# Antibody Fv variants against Pseudomonas RuvA

The target was the DNA replication and repair protein RuvA from Pseudomonas: MNVVSLQPLRDSSQLISVLAGTAAGGFPSPAADYYEPPISLDELLNIRAPHVWIVRVQGESMRDAGIYDGGILIVDRSIAARTGQIVLAYVDNQPLVKRLAKAPDDRWLLESAHPNYKTITPDQYGSIDVFGVVTWDLTKHVC

Starting Fv, numbered sequentially along each chain: VH: QVQLQESGPGLVKPSETLSLTCTVSGSSLSRNNIHWVRQPPGKGLEGLGVIYGNGSTKYNSALMSRVTISKDNSKSQVSLKMSSLTAADTAVYYCARFKLFTSDHVWGQGTTVTVSS VL: DIQMTQSPSSLSASLGDRVTISCSASQGIFYQLNWYQQKPDGTVKLLIYYALDLASGVPSRFSGSGSGTDYTLTISSLQPEDIATYYCQQSRSSLVTFGGGTKLEIK

This is the structural model for those sequences.
């Protein structure tokens, strides 16, 4: 999955209203039970500058992991990368979003979450460098 | 703990071929991309090319007709060959390893090459 | 090849001054830029990697900033040991290229 843009994510003090109740099949509950105190997106997304970056992606190679074309990712550089995590990594100086895995010789592999995309191995490319761990994805549903 | 050391002749004649060796210790060549960089006297740094861990290479476009970088994984050595030398090729030659996201960059001590009759 | 244009080519400043050095790439390099210090004895030291990150053991008076094609090295308060030539270097392409250097002198 290719990276379209990437930049540091800056802190925000903007508070956002939270609707806490659920709509079950039936009549809605009184509105007083649906509201909680506002929260900051920094708190919700666990954002810490300068370790947190916002990244726009394109392509289909991570579709089965719930990351879609045109998605927005939150990437944290302070998290130690482990196998099974979704990471932003550079392959021959090109940024890609993939799932991190290890080869038997302890070198990194990059796996796709799509049947039509092959695993990226260190023998096929000059270098694989992990930038950071994807903590959130944001999918926009309105144009 | 990764160390790079250049070796080769200090004096070469014009029109001949320069042959330098970079010995890599503390890591395998297959896990490293090794760059050659030079600095003519009183001038700036100039990248010559790179050999990747998988053996692929890329060269400075102004020099690519004269420069070849190769490696021998079993000897942990990277070679630079540069043909058709002129006085303009007099410089200190370095091998180096760069990283994208860490400060773990390594430079060799450099080897001085003088091109003179 | 990606061309790197560095300015100024030389700079004189007083101790304690804030010093800035600029580096411009011929195309977007997406933070893949390093800053090096070369002392008069020829020793090369990494100051900043990935445009923004301070290298291990480098004093906090050094900082990097910028994005896209335009990047800056800043020394917040010039010290005597900062007499050196400074180079930017891009690592966006397979072939690294360097700026022309900035020779920093103290008045």
């Amino acid at each position: 999955m290719n990276v379209v843009s990437l930049q540091p994510l800056r802190d925000s003090s903007q508070l956002i209203s939270v609707l806490a109740g659920t709509a079950a099949g039936g009549f809605p509950s009184p509105a007083a039970d649906y509201y909680e105190p506002p929260i900051s997106l920094d708190e919700l997304l666990n954002i810490r500058a300068p370790h947190v970056w916002i990244v726009r992606v394109q392509g289909e190679s991570m579709r089965d992991a719930g990351i879609y074309d045109g998605g927005i990712l939150i990437v944290d550089r302070s998290i130690a990368a482990r196998t099974g995590q979704i990471v932003l990594a550079y392959v021959d100086n090109q940024p890609l979003v993939k799932r991190l895995a290890k080869a038997p010789d302890d070198r990194w592999l990059l796996e796709s979450a799509h049947p039509n995309y092959k695993t990226i191995t260190p023998d096929q490319y000059g270098s694989i460098d992990v930038f950071g761990v994807v903590t959130w994805d944001l999918t926009k549903h309105v144009c | 703990q990764v160390q790079l050391q250049e070796s080769g002749p200090g004096l070469v004649k014009p029109s001949e071929t320069l042959s330098l060796t970079c010995t890599v210790s503390g890591s395998s060549l297959s896990r490293n991309n090794i760059h050659w960089v030079r600095q003519p006297p009183g001038k700036g740094l100039e990248g010559l090319g790179v050999i990747y861990g998988n053996g692929s290479t890329k060269y400075n476009s102004a020099l690519m007709s004269r420069v070849t970088i190769s490696k021998d994984n079993s000897k942990s050595q990277v070679s630079l060959k540069m043909s058709s030398l002129t006085a303009a090729d007099t410089a200190v030659y370095y091998c180096a390893r760069f990283k994208l996201f860490t400060s773990d960059h390594v430079w060799g001590q450099g080897t001085t090459v003088t091109v003179s009759s | 090849d990606i061309q790197m244009t560095q300015s100024p080519s030389s700079l004189s400043a007083s101790l304690g001054d804030r010093v800035t050095i600029s580096c411009s790439a011929s195309q977007g390099i997406f933070y893949q830029l390093n800053w090096y210090q070369q002392k008069p004895d020829g020793t090369v030291k990494l100051l900043i990697y990935y445009a923004l990150d301070l290298a291990s053991g480098v004093p906090s008076r050094f900082s990097g900033s910028g994005s896209g094609t335009d990047y800056t090295l800043t020394i917040s308060s010039l010290q005597p040991e900062d007499i050196a030539t400074y180079y930017c270097q891009q690592s966006r392409s397979s072939l690294v290229t360097f700026g022309g250097g900035t020779k920093l002198e103290i008045k």

All structures and binding outcomes here are computational estimates, and none has been measured.

## 1. VH 31

With phenylalanine in place of VH Arg31, predicted binding was about unchanged, and the starting design remained the reference. The CDR-H1 arginine had hydrogen-bonded to the backbone of target Asp105 and rested against Arg107. Phenylalanine kept only the packing, and VL Arg92 also lost its bond to target Asn93. Removing a positive charge beside target Arg107 may have offset these losses.

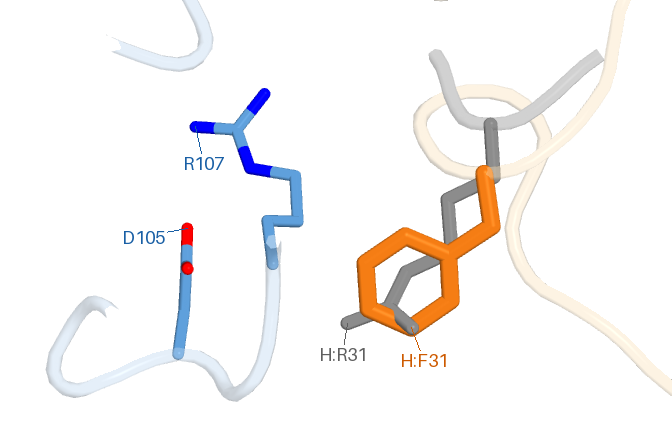
Phenylalanine (orange) in place of VH Arg31 (gray), with target Asp105 and Arg107 (blue). Throughout, dashed lines are the polar contacts of just the one model drawn; the description keeps to bonds found in a majority of the models.

## 2. VL 92

Phenylalanine in place of VL Arg92 ranked worse. This CDR-L3 arginine had donated a hydrogen bond to the backbone of target Asn93, which a phenyl ring cannot do. That loss may have mattered, but the mutant could not be placed reliably on RuvA.

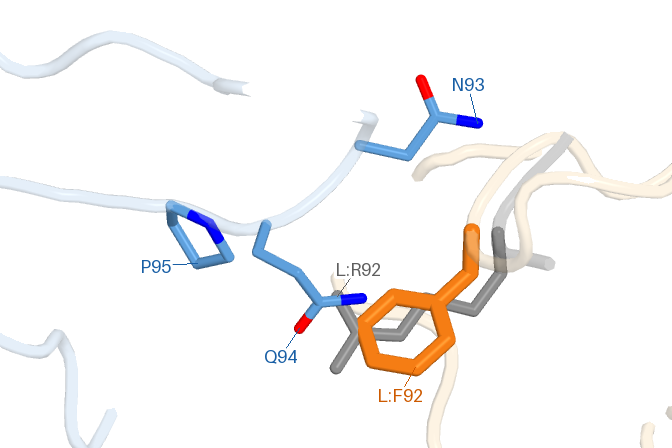
Phenylalanine in place of VL Arg92, near target Asn93, Gln94 and Pro95.

## 3. VH 101

Tryptophan in place of VH Phe101 was computed to be highly unfavorable. From CDR-H3, the phenylalanine had lain against the target strand residues Tyr90, Asp129, Val130 and Phe131. No dependable binding mode emerged for the mutant; the larger indole may not have fitted that site.

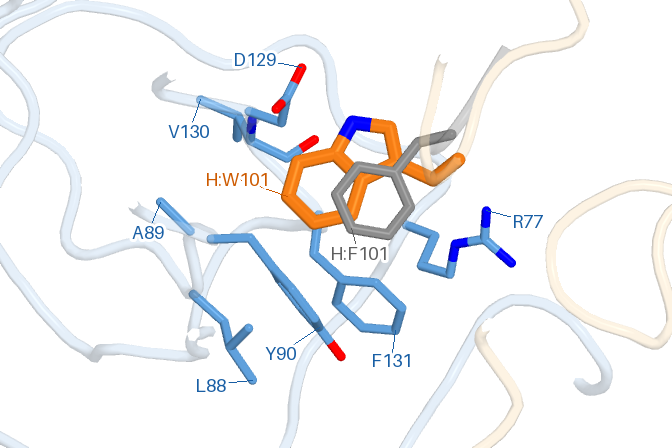
Tryptophan in place of VH Phe101, overlaid on the reference pose near target Tyr90, Asp129 and Phe131.

## 4. VH 101 and VL 30, 52, 93

A mutant with tyrosine in place of VH Phe101, glutamine in place of VL Phe30, glutamate in place of VL Leu52 and leucine in place of VL Ser93 scored far below the reference. Its position on RuvA was uncertain. It had added a hydroxyl to the ring beside target Phe131 and a charge where leucine had touched target Trp53. Either could have disturbed nonpolar packing, though neither was tested alone.

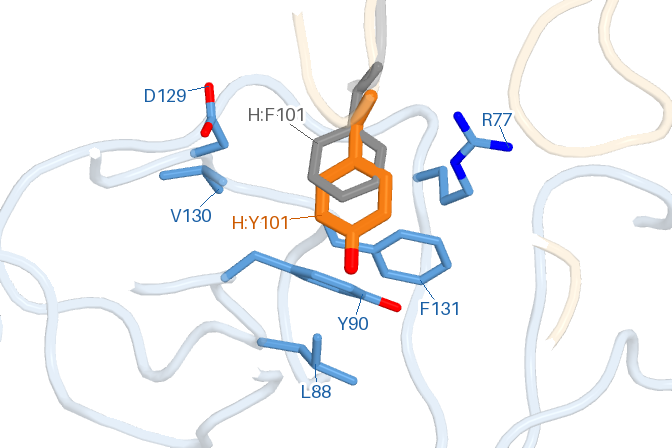
Tyrosine in place of VH Phe101, overlaid on the reference pose near target Tyr90, Val130 and Phe131.

## 5. VH 100

Predicted affinity was much lower with tyrosine in place of VH Leu100. The CDR-H3 leucine had nestled against target Tyr90 and Asp129. A broad, rigid ring may have been hard to accommodate there, although the modelled complex was too uncertain to show it.

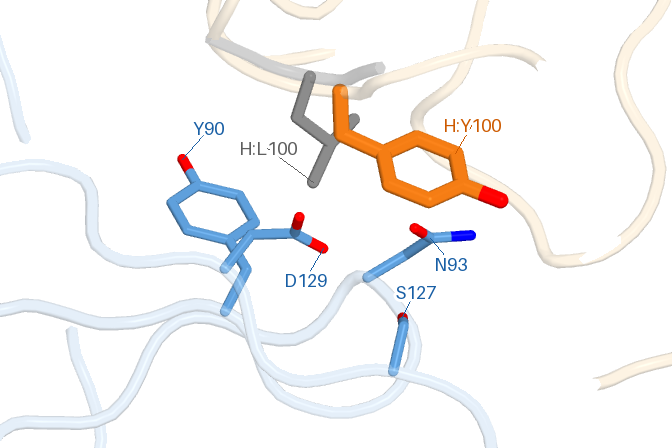
Tyrosine in place of VH Leu100, overlaid on the reference pose near target Tyr90, Asn93 and Asp129.

## 6. VH 52 and VL 52, 92

Glycine in place of VH Tyr52, valine in place of VL Leu52 and tyrosine in place of VL Arg92 together ranked worse. The original residues had touched target Gly126, Trp53 and Asn93, respectively. Smaller side chains may have thinned the packing, but without a trustworthy structure the cause stayed open.

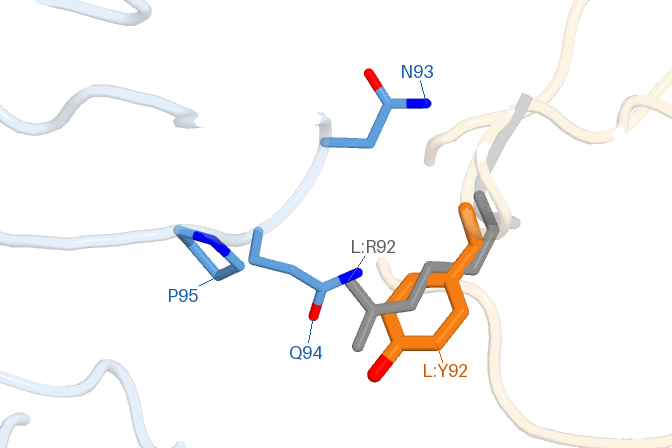
Tyrosine in place of VL Arg92, near target Asn93, Gln94 and Pro95.

## 7. VH 52, 54 and VL 31, 32

Aspartate in place of both VH Tyr52 and VH Asn54, with isoleucine in place of VL Tyr31 and valine in place of VL Gln32, made predicted binding much weaker. The VH pair had lain along target Tyr125 and Gly126, and the VL pair against target Pro8, Trp53 and Tyr90. The mutant's orientation was unresolved. Its new negative charges may have suited this acid-rich surface poorly.

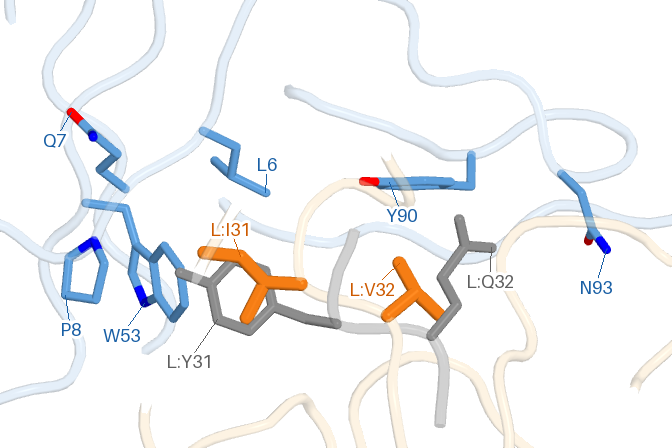
Isoleucine in place of VL Tyr31 and valine in place of VL Gln32, near target Pro8, Trp53 and Tyr90.

## 8. VH 52, 53, 100

The mutant with phenylalanine in place of VH Tyr52 and arginine in place of both VH Gly53 and VH Leu100 ranked far worse. It yielded no credible complex. Arginine may have crowded target Gly126, which the glycine had only grazed, or fitted poorly beside target Tyr90 and Asp129.

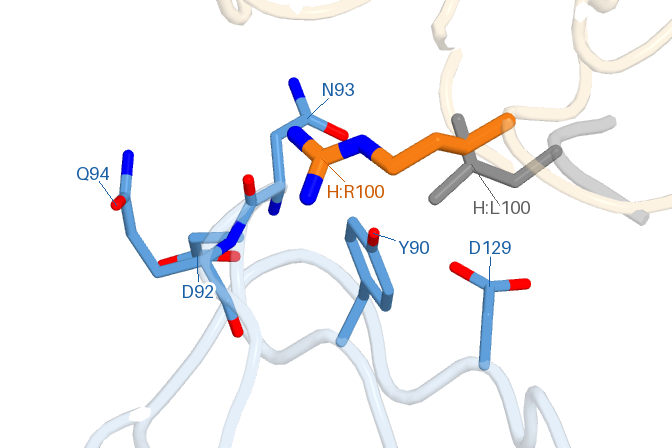
Arginine in place of VH Leu100, overlaid on the reference pose near target Tyr90, Asn93 and Asp129.

## 9. VH 33, 101 and VL 92

Glutamine in place of VH Asn33, valine in place of VH Phe101 and methionine in place of VL Arg92 scored below the reference. Valine offered less surface to target Tyr90 and Phe131, and methionine could not donate arginine's bond to target Asn93. Both explanations were tentative because the placement was unreliable.

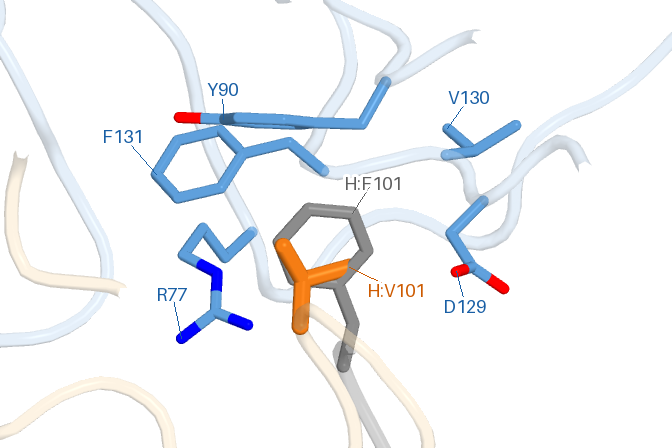
Valine in place of VH Phe101, near target Tyr90, Val130 and Phe131.

## 10. VL 91

Asparagine in place of VL Ser91 was computed to be strongly unfavorable. The serine had only brushed target Asn93, and the mutant had no well-defined binding mode. The contacts did not explain so large an effect.

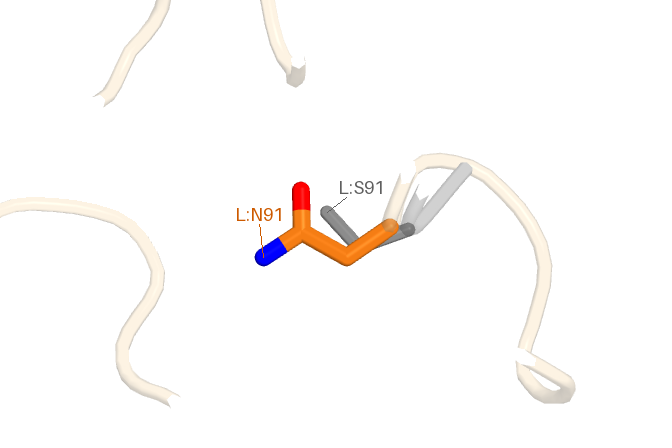
Asparagine in place of VL Ser91, with no target residue close enough to draw.

## 11. VL 31

Arginine in place of VL Tyr31 ranked better and became the reference. The CDR-L1 tyrosine had touched target Pro8 and Trp53; arginine kept only Trp53, perhaps benefiting from a cation's attraction to an aromatic ring.

Contacts also shifted elsewhere. Target Asp92 gained a hydrogen bond from VH Tyr52 and a salt bridge from VH Lys58. Meanwhile VL Tyr50, Leu52 and Arg92 lost interactions with target Tyr90, Trp53 and Asn93, respectively, so the benefit may not have been purely local.

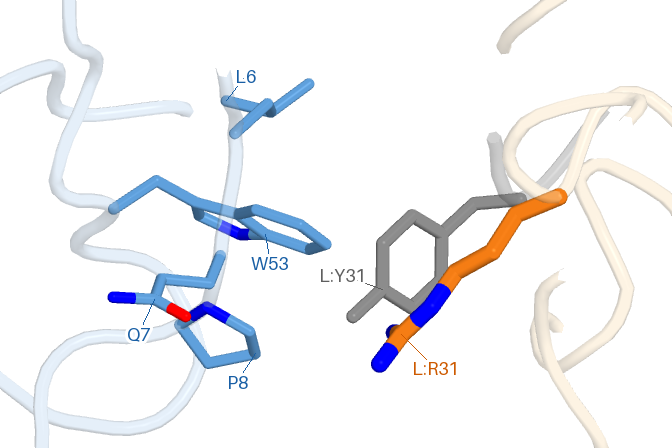
Arginine in place of VL Tyr31, near target Pro8 and Trp53.

## 12. VH 52, 100 and VL 50

With glutamine in place of VH Tyr52, lysine in place of VH Leu100 and phenylalanine in place of VL Tyr50, predicted affinity was much higher. All were carried into the new reference.

The glutamine traded tyrosine's bond to target Asp92 for one to Ser127 and lay against Gly126. Lysine preserved leucine's packing on target Tyr90 and Asp129 while hydrogen-bonding to Asn93, plausibly because its slender chain ends in an amine. The CDR-L2 phenylalanine stayed on target Trp53 and Phe131 and also reached Arg77. Elsewhere, VH Arg31 formed a salt bridge with target Asp106, and VH Asn54 bonded to the backbone of target Tyr125. No replacement could be credited alone.

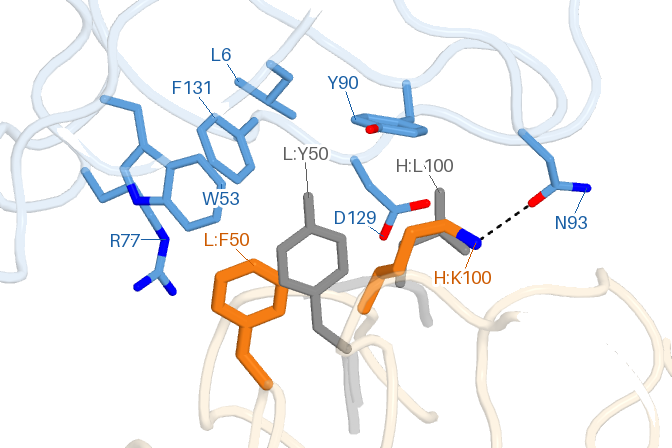
Lysine in place of VH Leu100 and phenylalanine in place of VL Tyr50, near target Trp53, Arg77, Tyr90, Asn93, Asp129 and Phe131.

## 13. VH 31, 52, 54 and VL 31

Threonine in place of VH Arg31, lysine in place of VH Gln52, serine in place of VH Asn54 and tyrosine in place of VL Arg31 weakened predicted binding. The VH replacements gave up, in order, the salt bridge to target Asp106 and the hydrogen bonds to target Ser127 and Tyr125. The restored tyrosine still touched target Trp53, but VH Lys100 left target Tyr90. These combined losses probably outweighed a new bond from VL Asp53 to target His51.

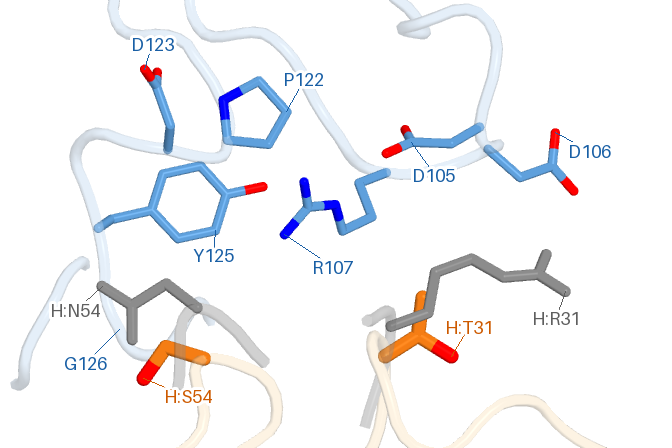
Serine in place of VH Asn54 and threonine in place of VH Arg31, near target Asp106, Arg107, Tyr125 and Gly126.

## 14. VH 33, 52 and VL 50

A mutant carrying aspartate in place of VH Asn33, lysine in place of VH Gln52 and tyrosine in place of VL Phe50 ranked worse. The aspartate remained peripheral, and tyrosine matched phenylalanine's contacts. Lysine again lacked the bond to target Ser127, while VH Asn54 lost its bond to target Tyr125 and VH Lys100 its packing on target Tyr90. A looser VH grip was the likely cause.

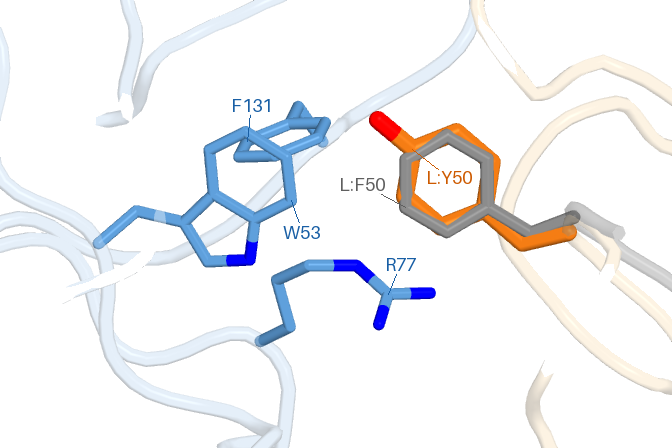
Tyrosine in place of VL Phe50, near target Trp53, Arg77 and Phe131.

## 15. VH 53, 54, 101 and VL 94

Arginine in place of VH Gly53, serine in place of VH Asn54, isoleucine in place of VH Phe101 and tyrosine in place of VL Ser94 scored far below the reference. These changes removed the ring against target Tyr90 and Phe131 and altered residues that had bonded to target Tyr125 and Asn93. The resulting model was too doubtful to show which mattered.

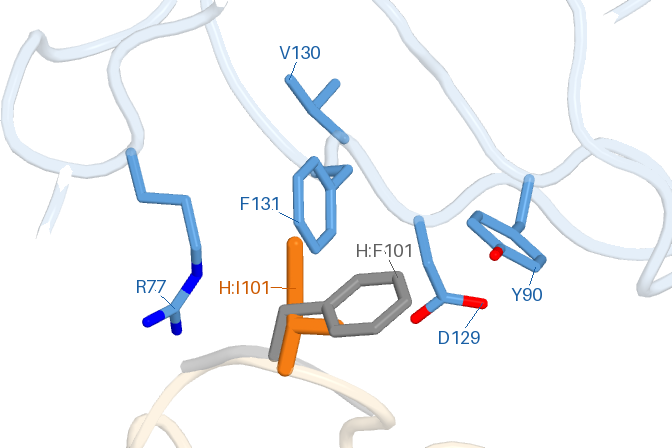
Isoleucine in place of VH Phe101, overlaid on the reference pose near target Arg77, Tyr90 and Phe131.

## 16. VH 30, 31 and VL 93, 94

Predicted binding was stronger with proline in place of VH Ser30, glutamate in place of VH Arg31, alanine in place of VL Ser93 and threonine in place of VL Ser94. This mutant became the reference.

Proline retained the contact with target Arg107, and threonine the hydrogen bond to target Asn93, which alanine only skimmed. Glutamate forfeited the salt bridge to target Asp106 and made little contact, while VH Asn54 exchanged packing on target Gly126 for Asp123. The contacts did not clearly explain the gain; a stiffer CDR-H1 or a more suitable charge near target Arg107 may have helped.

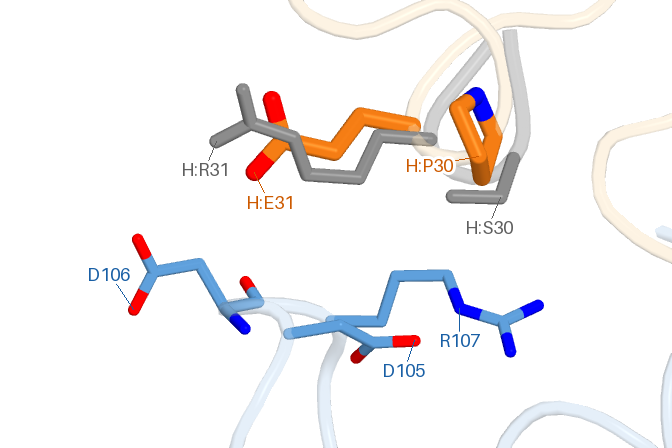
Glutamate in place of VH Arg31 and proline in place of VH Ser30, near target Asp105, Asp106 and Arg107.

## 17. VH 33, 53, 100

Serine in place of VH Asn33, asparagine in place of VH Gly53 and glycine in place of VH Lys100 ranked far worse. Serine stayed marginal, and asparagine kept the backbone bond to target Gly126 while also touching Ser127. Glycine lost all of lysine's contacts with target Tyr90, Asn93 and Asp129, making it the likeliest cause, although it was not isolated.

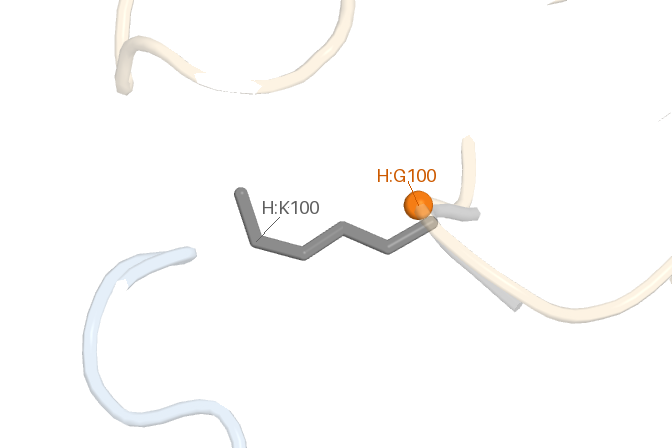
Glycine in place of VH Lys100, with the earlier binder overlaid on the new pose and no target residue close enough to draw.

## What the predictions favored

The best design was mutant 16, which ranked far better than the start and had a confidently modelled interface. It carried Pro30, Glu31, Gln52 and Lys100 in VH, and Arg31, Phe50, Ala93 and Thr94 in VL.

Final sequence: VH: QVQLQESGPGLVKPSETLSLTCTVSGSSLPENNIHWVRQPPGKGLEGLGVIQGNGSTKYNSALMSRVTISKDNSKSQVSLKMSSLTAADTAVYYCARFKKFTSDHVWGQGTTVTVSS VL: DIQMTQSPSSLSASLGDRVTISCSASQGIFRQLNWYQQKPDGTVKLLIYFALDLASGVPSRFSGSGSGTDYTLTISSLQPEDIATYYCQQSRATLVTFGGGTKLEIK

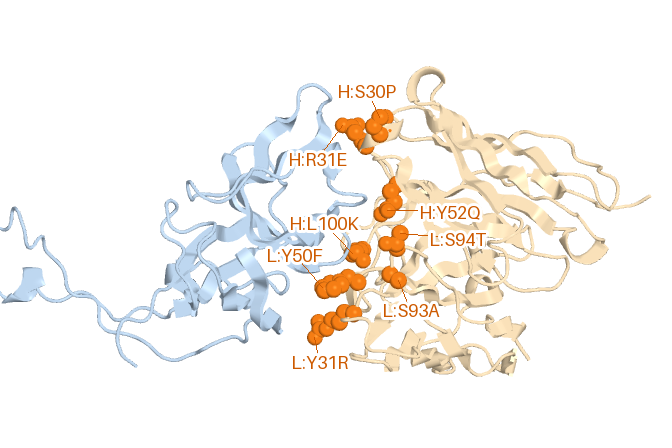
The final complex, with RuvA pale blue, the Fv pale orange and side chains that differ from the start as orange spheres.

The predictions favored an interface centered on target Tyr90, Asp129 and Phe131, covered by a phenyl ring at VH 101 and a slender, amine-tipped lysine at VH 100. Target Trp53 was best met by VL Arg31 and the aromatic VL Phe50, with VL Asp53 pairing with target Arg77.

Around this core, the models favored hydrogen-bond donors for target Asn93, supplied by VH Lys100, VL Arg92 and VL Thr94. Neutral VH Gln52, Gly53 and Asn54 followed the target loop at Tyr125 and Gly126 and bonded to its backbone. VH 31 was more tolerant.

The predictions argued against tryptophan at VH 101, tyrosine at VH 100, phenylalanine at VL 92 and asparagine at VL 91, each tested alone. With less certainty, since the evidence came from combined replacements, they also disfavored other substitutes for VH Phe101, glycine or arginine at VH 100, and charged residues at VH 52 to 54.